Biochemist: The target is the bacterial regulatory protein ArsR: MSPRRSSPKPQAKAKIFAALGDETRLSLLVRLSDGQRQSIAQLTEGSKLTRQAVTKHLRILERVRIVHSTRAGRESLFEFNPKPLDELKRYLDLVSERWDQTLSRLKSFVEINEE

The starting minibinder is: SDPEYEQYDQVARLALMIANKILDIYKLAKKNPGLSKKRMEYMEQLVSYANQLIRVVAKGGAKAILKIQKIIAKIQKTIDAFFAVQ

Predicted structure:
């Protein structure tokens, strides 16, 4: 209803890319992508990071909803959520198609038709 | 394979597709004497951005996607200006 000059959707996509732009966070996400819920302790055991560093990285991923946590006793278990990445892939497919069309239009304009 | 790297690879492939097509289009534009001087100037600006895209993709790194996004936005504006020439 109230149109704004900027869309929040591109900013949301940028935050997802920023969250994925760290090798350590990608490594943690790969370990979670097997579908098993894992604790900070379990994720720390498989890395050279401190528990505090692992926690920080997981909270960054949680902010963009790529992981979510649930309480299991005294622990928080983290689980991969593929939905934001699936939405990002779909968005990038649309962007790619639009660029194919834009560049085809430019090509047709500049090329000499048959001489 | 790692789905997170697939999105990074997807952005890189998009950037290279745009850059390579612009470079090819420029070769065609140079052969067209009917293009105005102003339109050729925009084509040369697009080539500069295409080369920047190639360098950013080749360098990679955590900031590559943000840089790619900014260059692609400039390419769109330059294409819009190209078509708007009177």
């Amino acid at each position: 209803m109230s149109p704004r000059r900027s869309s929040p959707k591109p900013q949301a996509k940028a935050k997802i890319f920023a969250a994925l732009g760290d090798e350590t966070r990608l490594s943690l996400l790969v370990r979670l992508s097997d579908g098993q819920r894992q604790s900070i302790a379990q994720l720390t055991e498989g890395s050279k990071l401190t528990r505090q560093a692992v926690t920080k990285h997981l909270r960054i991923l949680e902010r963009v909803r790529i992981v979510h946590s649930t309480r299991a006793g005294r622990e928080s278990l983290f689980e991969f959520n593929p939905k934001p990445l699936d939405e990002l892939k779909r968005y990038l497919d649309l962007v790619s198609e639009r660029w194919d069309q834009t560049l085809s239009r430019l090509k047709s304009f500049v090329e000499i038709n048959e001489e | 394979s790692d789905p997170e790297y697939e999105q990074y690879d997807q952005v890189a492939r998009l950037a290279l597709m745009i850059a390579n097509k612009i470079l090819d289009i420029y070769k065609l534009a140079k052969k067209n004497p009917g293009l105005s001087k102003k339109r050729m100037e925009y084509m040369e600006q697009l080539v500069s951005y295409a080369n920047q895209l190639i360098r950013v993709v080749a360098k990679g790194g955590a900031k590559a996607i943000l840089k790619i996004q900014k260059i692609i936005a400039k390419i769109q504006k330059t294409i819009d200006a190209f078509f708007a020439v009177q």

Every structure and binding outcome we discuss is a computer prediction, not a measurement.

The first step is Met17Lys in the binder. What happens?

Structural biologist: Met17, in helix 1, only grazes the target's Ser96, Trp99, Asp100 and Leu103. With lysine, predicted affinity is about the same, so the starting design remains the running best. Lys17 hydrogen-bonds to Ser96 and forms a salt bridge with Asp100, but the binder's Lys21 loses its own bridge to that aspartate. One lysine probably just takes over from the other.

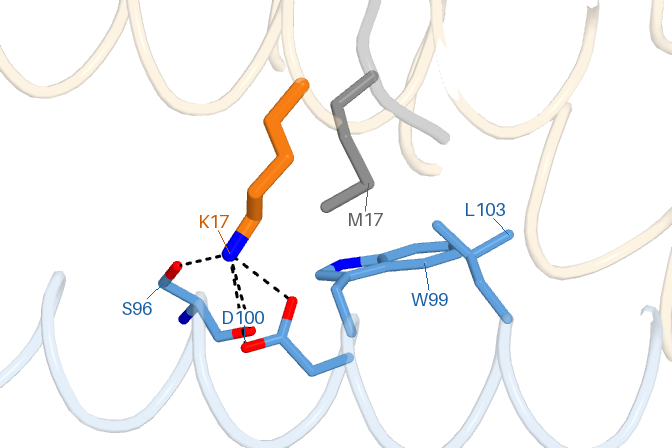
Met17Lys, with the old side chain in gray, the new one in orange, and target residues Ser96, Trp99, Asp100 and Leu103 in blue. In every panel, a dashed line is a polar contact in that particular model; the text counts only contacts that most of the models share.

Biochemist: What about Gln7Tyr, earlier in that helix?

Structural biologist: The binder's Gln7 hydrogen-bonds to the backbone of target Leu85 and rests against Leu88. Tyrosine ranks about level and is not kept. Its ring meets the target's Phe17, Leu20 and Leu88, and binder Glu6 gains a salt bridge with target Lys89. These gains may be offset by the lost hydrogen bond and the need to accommodate a bulky ring.

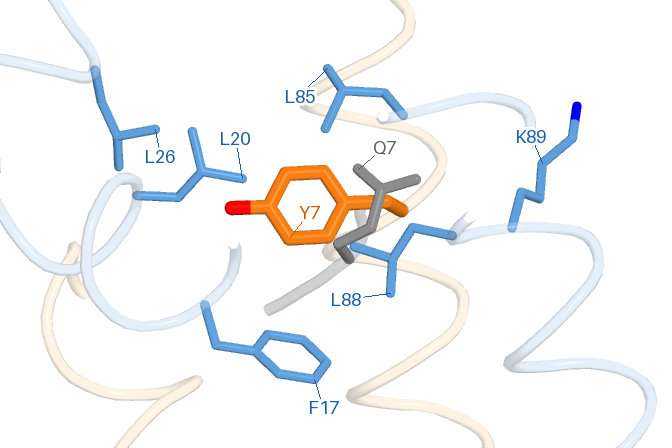
Gln7Tyr, shown with the target's Phe17, Leu20, Leu85 and Leu88.

Biochemist: And Gln7Val, replacing the same contacts with target Leu85 and Leu88?

Structural biologist: That change is predicted to strengthen binding, and it becomes the running best. Val7 nestles against the target's Leu85, Leu88 and Lys89. Binder Glu6 again bridges to Lys89, while in helix 3, Ala62 gains a backbone hydrogen bond to target Glu23 and Leu66 reaches target Gly21. A compact nonpolar side chain seems to suit this leucine-rich spot better than an amide or a large ring.

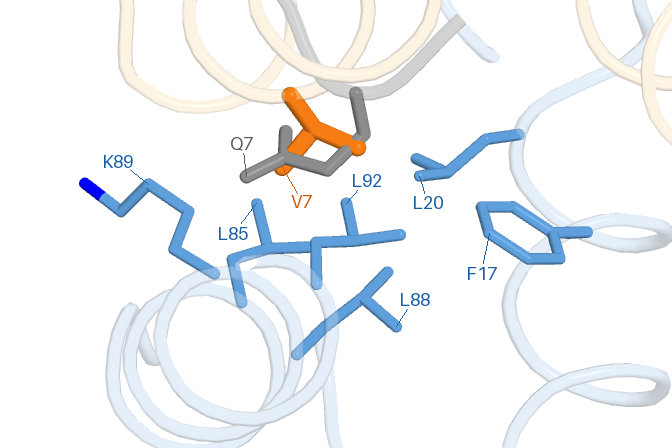
Gln7Val among target residues including Leu85, Leu88 and Lys89.

Biochemist: With Val7 in place, how does Met17Lys fare?

Structural biologist: The methionine still only skims the target around Ser96 and Asp100. Predicted affinity hardly moves, so it stays. Lys17 bonds to both of those residues while binder Lys21 gives up Asp100, which again looks like an even trade.

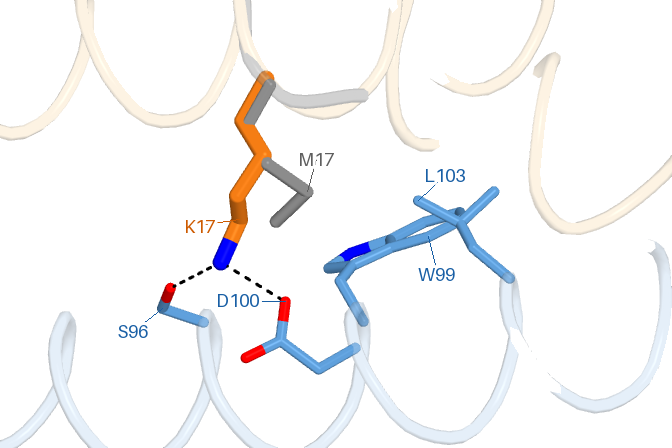
Met17Lys beside target Ser96, Trp99, Asp100 and Leu103.

Biochemist: What does Glu4Asp do, near the start of helix 1?

Structural biologist: The binder's Glu4 lies against target Leu26 and Leu29 and hydrogen-bonds to the backbone of Val30. Shortening it is expected to reduce affinity, and the change is dropped. Asp4 keeps only Leu26, and the contact between binder Tyr5 and target Val30 goes too, as does the hydrogen bond from binder Ala62. Aspartate carries the same charge on less hydrocarbon, probably a poor match for this greasy patch.

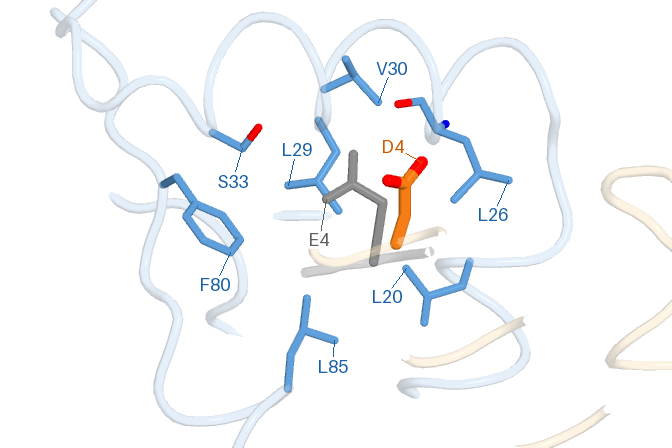
Glu4Asp, with target residues including Leu26, Leu29 and Val30.

Biochemist: How about the same substitution two residues along, Glu6Asp?

Structural biologist: Binder Glu6 makes a salt bridge with target Lys89. The variant ranks about the same, leaving the running best unchanged. Asp6 preserves the bridge, which suggests that charge matters more than length here.

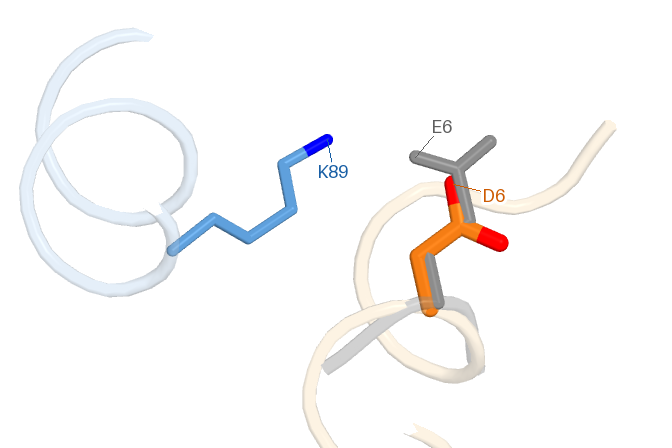
Glu6Asp next to the target's Lys89.

Biochemist: What follows from Gln10Asn?

Structural biologist: Gln10, in the binder's first helix, leans on target Lys89 and Leu92 and hydrogen-bonds to both Asp93 and the Lys89 backbone. Predicted affinity falls with asparagine, so glutamine is retained. Asn10 makes neither hydrogen bond and scarcely reaches Lys89 or Leu92. It has the same amide, but on a chain that is apparently one carbon too short.

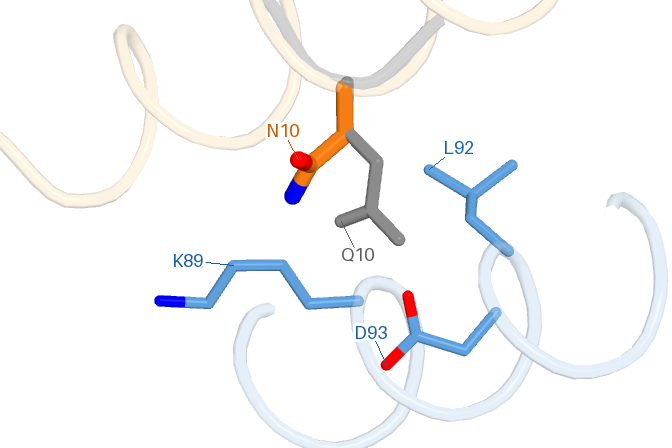
Gln10Asn with target Lys89, Leu92 and Asp93.

Biochemist: And Asp2Asn, in the binder's N-terminal loop?

Structural biologist: Asp2 hydrogen-bonds to target Ser33. The change is expected to enhance affinity, and it joins Val7 in the running best. Asn2 itself only brushes Ser33, and binder Glu4 loses its hydrogen bond to target Val30, although binder Ala62 and Ile65 now touch target Gly21. The contacts don't clearly explain the gain; removing a negative charge may contribute.

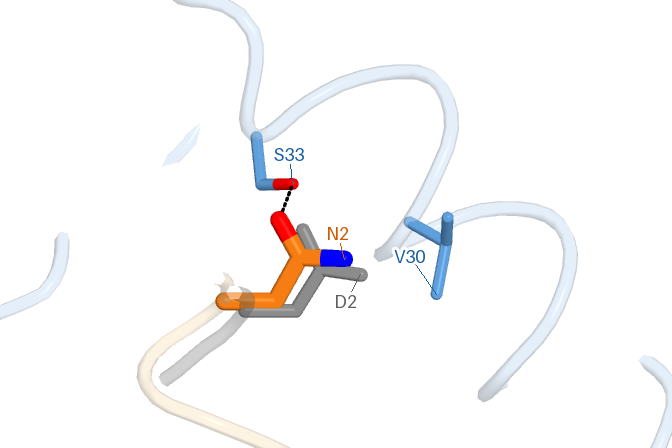
Asp2Asn near the target's Val30 and Ser33.

Biochemist: What does Met17Lys give on this background?

Structural biologist: Binder Met17 remains at the fringe of target Ser96, Trp99, Asp100 and Leu103. Once more the prediction is essentially unchanged, and lysine is set aside. It hydrogen-bonds to Ser96 and takes Asp100 from binder Lys21, so there is no net new salt bridge.

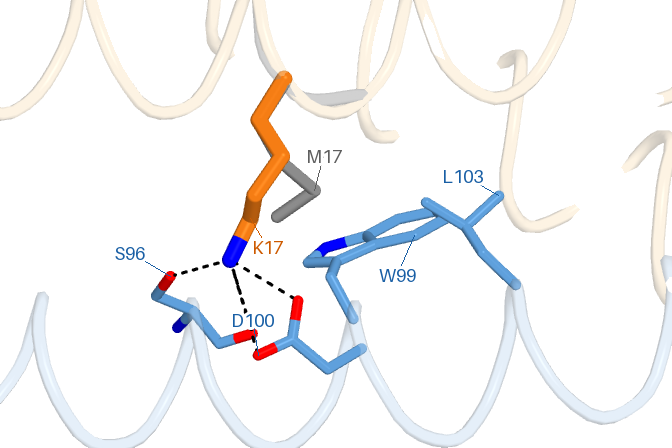
Met17Lys and the target's Ser96, Trp99, Asp100 and Leu103.

Biochemist: At the far end of helix 1, what about Ala29Val?

Structural biologist: Ala29 touches target Val110. Valine is expected neither to help nor to hurt, and is not carried forward. It meets the same Val110, while binder Asn32 loses its backbone hydrogen bond to that residue and binder Ile25 leaves target Leu103. The extra bulk seems to shift its neighbors without finding a new partner.

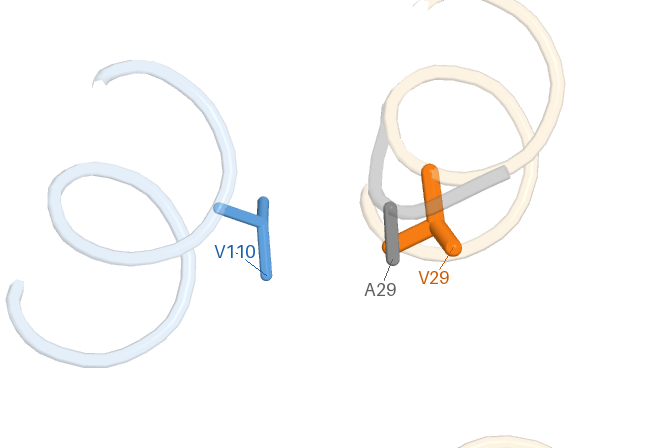
Ala29Val opposite target Val110.

Biochemist: Back at binder position 10, how does Gln10His compare?

Structural biologist: Glutamine contacts target Lys89 and Leu92, with hydrogen bonds to Asp93 and the Lys89 backbone. Histidine is predicted to weaken binding greatly and is rejected. It keeps all of those except the backbone bond, but binder Tyr8 and Ile65 lose contact with target Leu20, and Ile65 with Gly21 as well. Both replacements at this position lose that backbone bond, so glutamine's reach and flexibility probably matter. The rigid ring may also disturb how the binder sits.

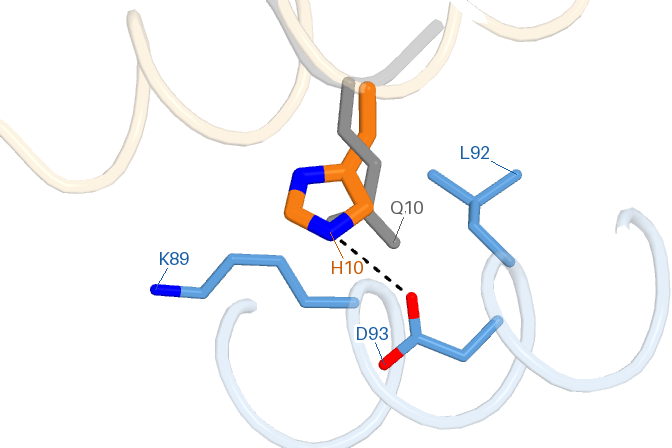
Gln10His alongside target Lys89, Leu92 and Asp93.

Biochemist: What is the effect of Glu6Leu?

Structural biologist: It replaces the binder glutamate that pairs with target Lys89. Predicted affinity falls sharply, so Glu6 stays. Leucine cannot form the salt bridge and hardly meets the lysine. Binder Val7 also loses target Leu85 and Lys89, and binder Tyr5 loses target Val30. Since aspartate is tolerated, a negative charge here likely helps seat this end of the helix.

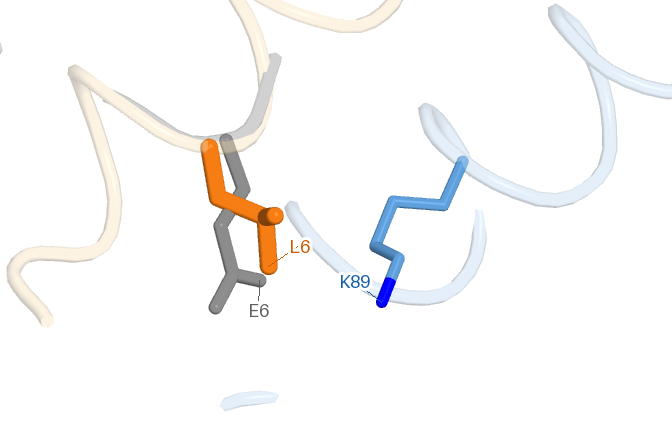
Glu6Leu and target Lys89, with the old binder laid onto the new pose.

Biochemist: And Glu4Val?

Structural biologist: In the running best, Glu4 rests on target Leu26 and Val30. Predicted affinity rises with valine, which is carried forward alongside Asn2 and Val7. Val4 sits against the target's Leu29 and Phe80 instead. Taken with the aspartate result, this suggests that the hydrophobic patch prefers a nonpolar side chain to a carboxylate, which is costly to take out of water.

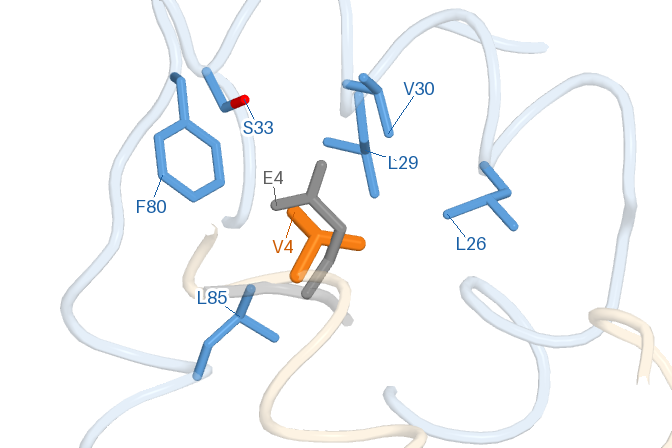
Glu4Val amid target residues including Leu26, Leu29, Val30 and Phe80.

Biochemist: Over in the binder's helix 3, what does Phe82Met do?

Structural biologist: Phe82 lies across target Leu106, Phe109 and Val110. Methionine ranks about equal and is not adopted. It holds on to Leu106 and Phe109, while binder Met43 picks up Val110 and other contacts come and go. A flexible hydrophobic chain can apparently do much of the ring's job.

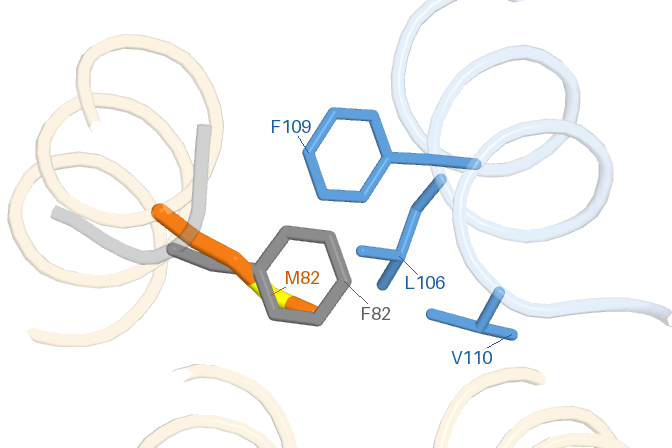
Phe82Met with the target's Leu106, Phe109 and Val110.

Biochemist: What about Lys63Ser, near the other end of that helix?

Structural biologist: Lys63 makes only glancing contact with target Gly21 and Glu23. Predicted affinity holds steady, and the running best stands. Ser63 just skims Gly21, so neither side chain seems to contribute much.

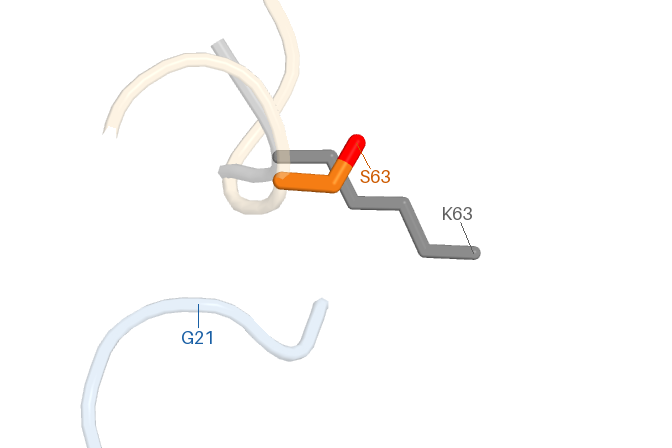
Lys63Ser near target Gly21.

Biochemist: How does Asn32His fare, in the loop after helix 1?

Structural biologist: The binder's Asn32 hydrogen-bonds to the backbone of target Val110. No real shift in affinity is predicted, so asparagine remains. His32 lies against target Glu114 instead, and binder Ala29, Leu35 and Phe82 all lose Val110. The contacts don't readily explain why those losses cost so little.

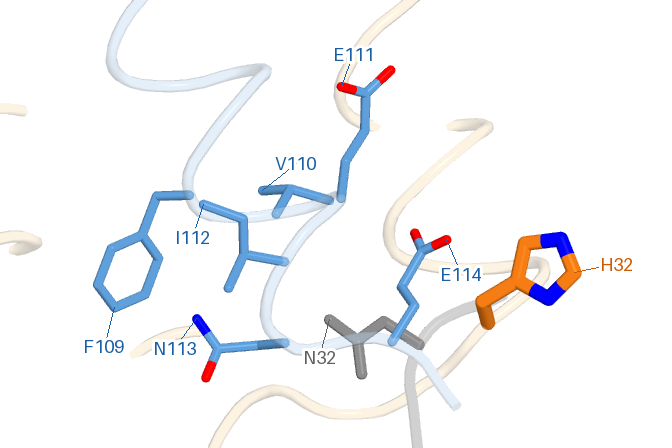
Asn32His beside the target segment from Phe109 to Glu114.

Biochemist: And Ile72Glu?

Structural biologist: Ile72, in binder helix 3, sits against target Trp99. The variant ranks level with the running best and is not kept. Glu72 scarcely touches the ring, and binder Ile79 loses it too, while binder Leu14 gains target Val95. Perhaps the charge can stay in water while other binder residues cover the tryptophan.

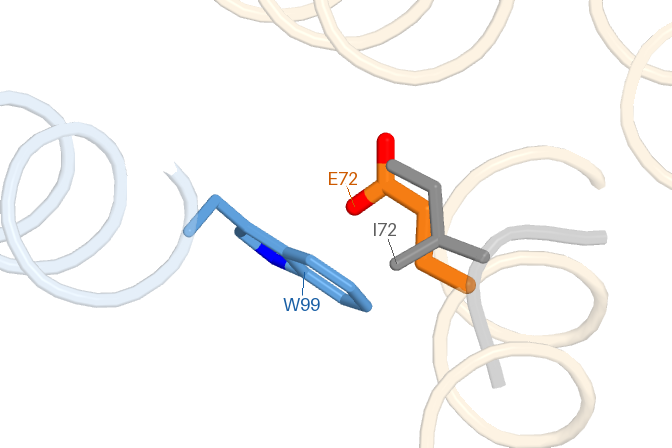
Ile72Glu next to the target's Trp99.

Biochemist: What happens with Lys21Gln?

Structural biologist: Lys21, in binder helix 1, bridges to target Asp100 and lies along Leu103. Glutamine leaves predicted binding about where it is, and lysine stays. Gln21 keeps the Leu103 contact without the salt bridge. That bridge may be worth little, which also fits the neutral Met17Lys results.

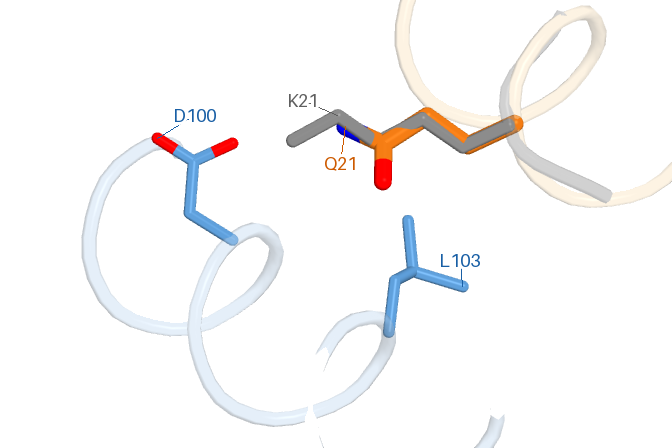
Lys21Gln with target Asp100 and Leu103.

Biochemist: Which design ranks best overall?

Structural biologist: The one combining Asp2Asn, Glu4Val and Gln7Val, which ranks far better than the start and has a confidently predicted interface. Its sequence is: SNPVYEVYDQVARLALMIANKILDIYKLAKKNPGLSKKRMEYMEQLVSYANQLIRVVAKGGAKAILKIQKIIAKIQKTIDAFFAVQ

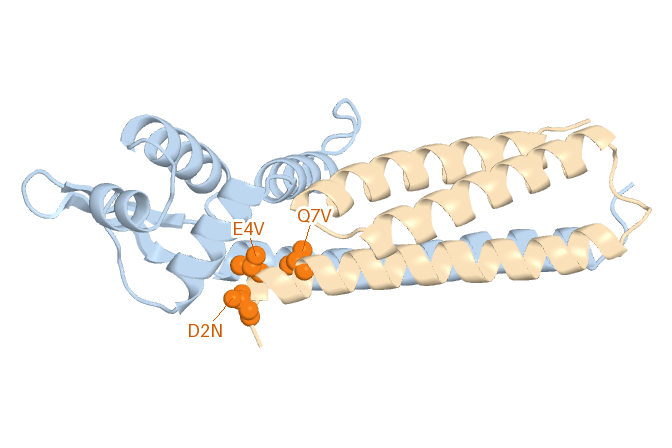
The whole final complex, with the target in pale blue, the binder in pale orange, and side chains that differ from the start as orange spheres.

Biochemist: So what does this target want from a binder?

Structural biologist: The predictions respond most to changes near the binder's N-terminus. They favor compact nonpolar side chains at position 4, against target Leu29 and Phe80, and at position 7, against target Leu85 and Leu88. Beside these, they favor an acid of either length at position 6 for target Lys89, and glutamine at position 10 to reach both target Asp93 and the Lys89 backbone. Asparagine outranks aspartate at position 2, for unclear reasons.

The rest of the modelled interface is largely hydrophobic. Binder Val11, Ile65 and Leu66 cover target Phe17. Binder Leu14, Ile18, Ile25, Ile79, Phe82 and Phe83 follow the target's stripe of Trp99, Leu103, Leu106 and Phe109. Most of these binder positions are not varied, so their importance is inferred from the structure, and the changes at 17, 21, 29, 32, 63, 72 and 82 make little predicted difference.

The predictions argue against aspartate at binder position 4, against trading the acid at 6 for leucine, and against replacing Gln10 with the shorter asparagine or the stiffer histidine.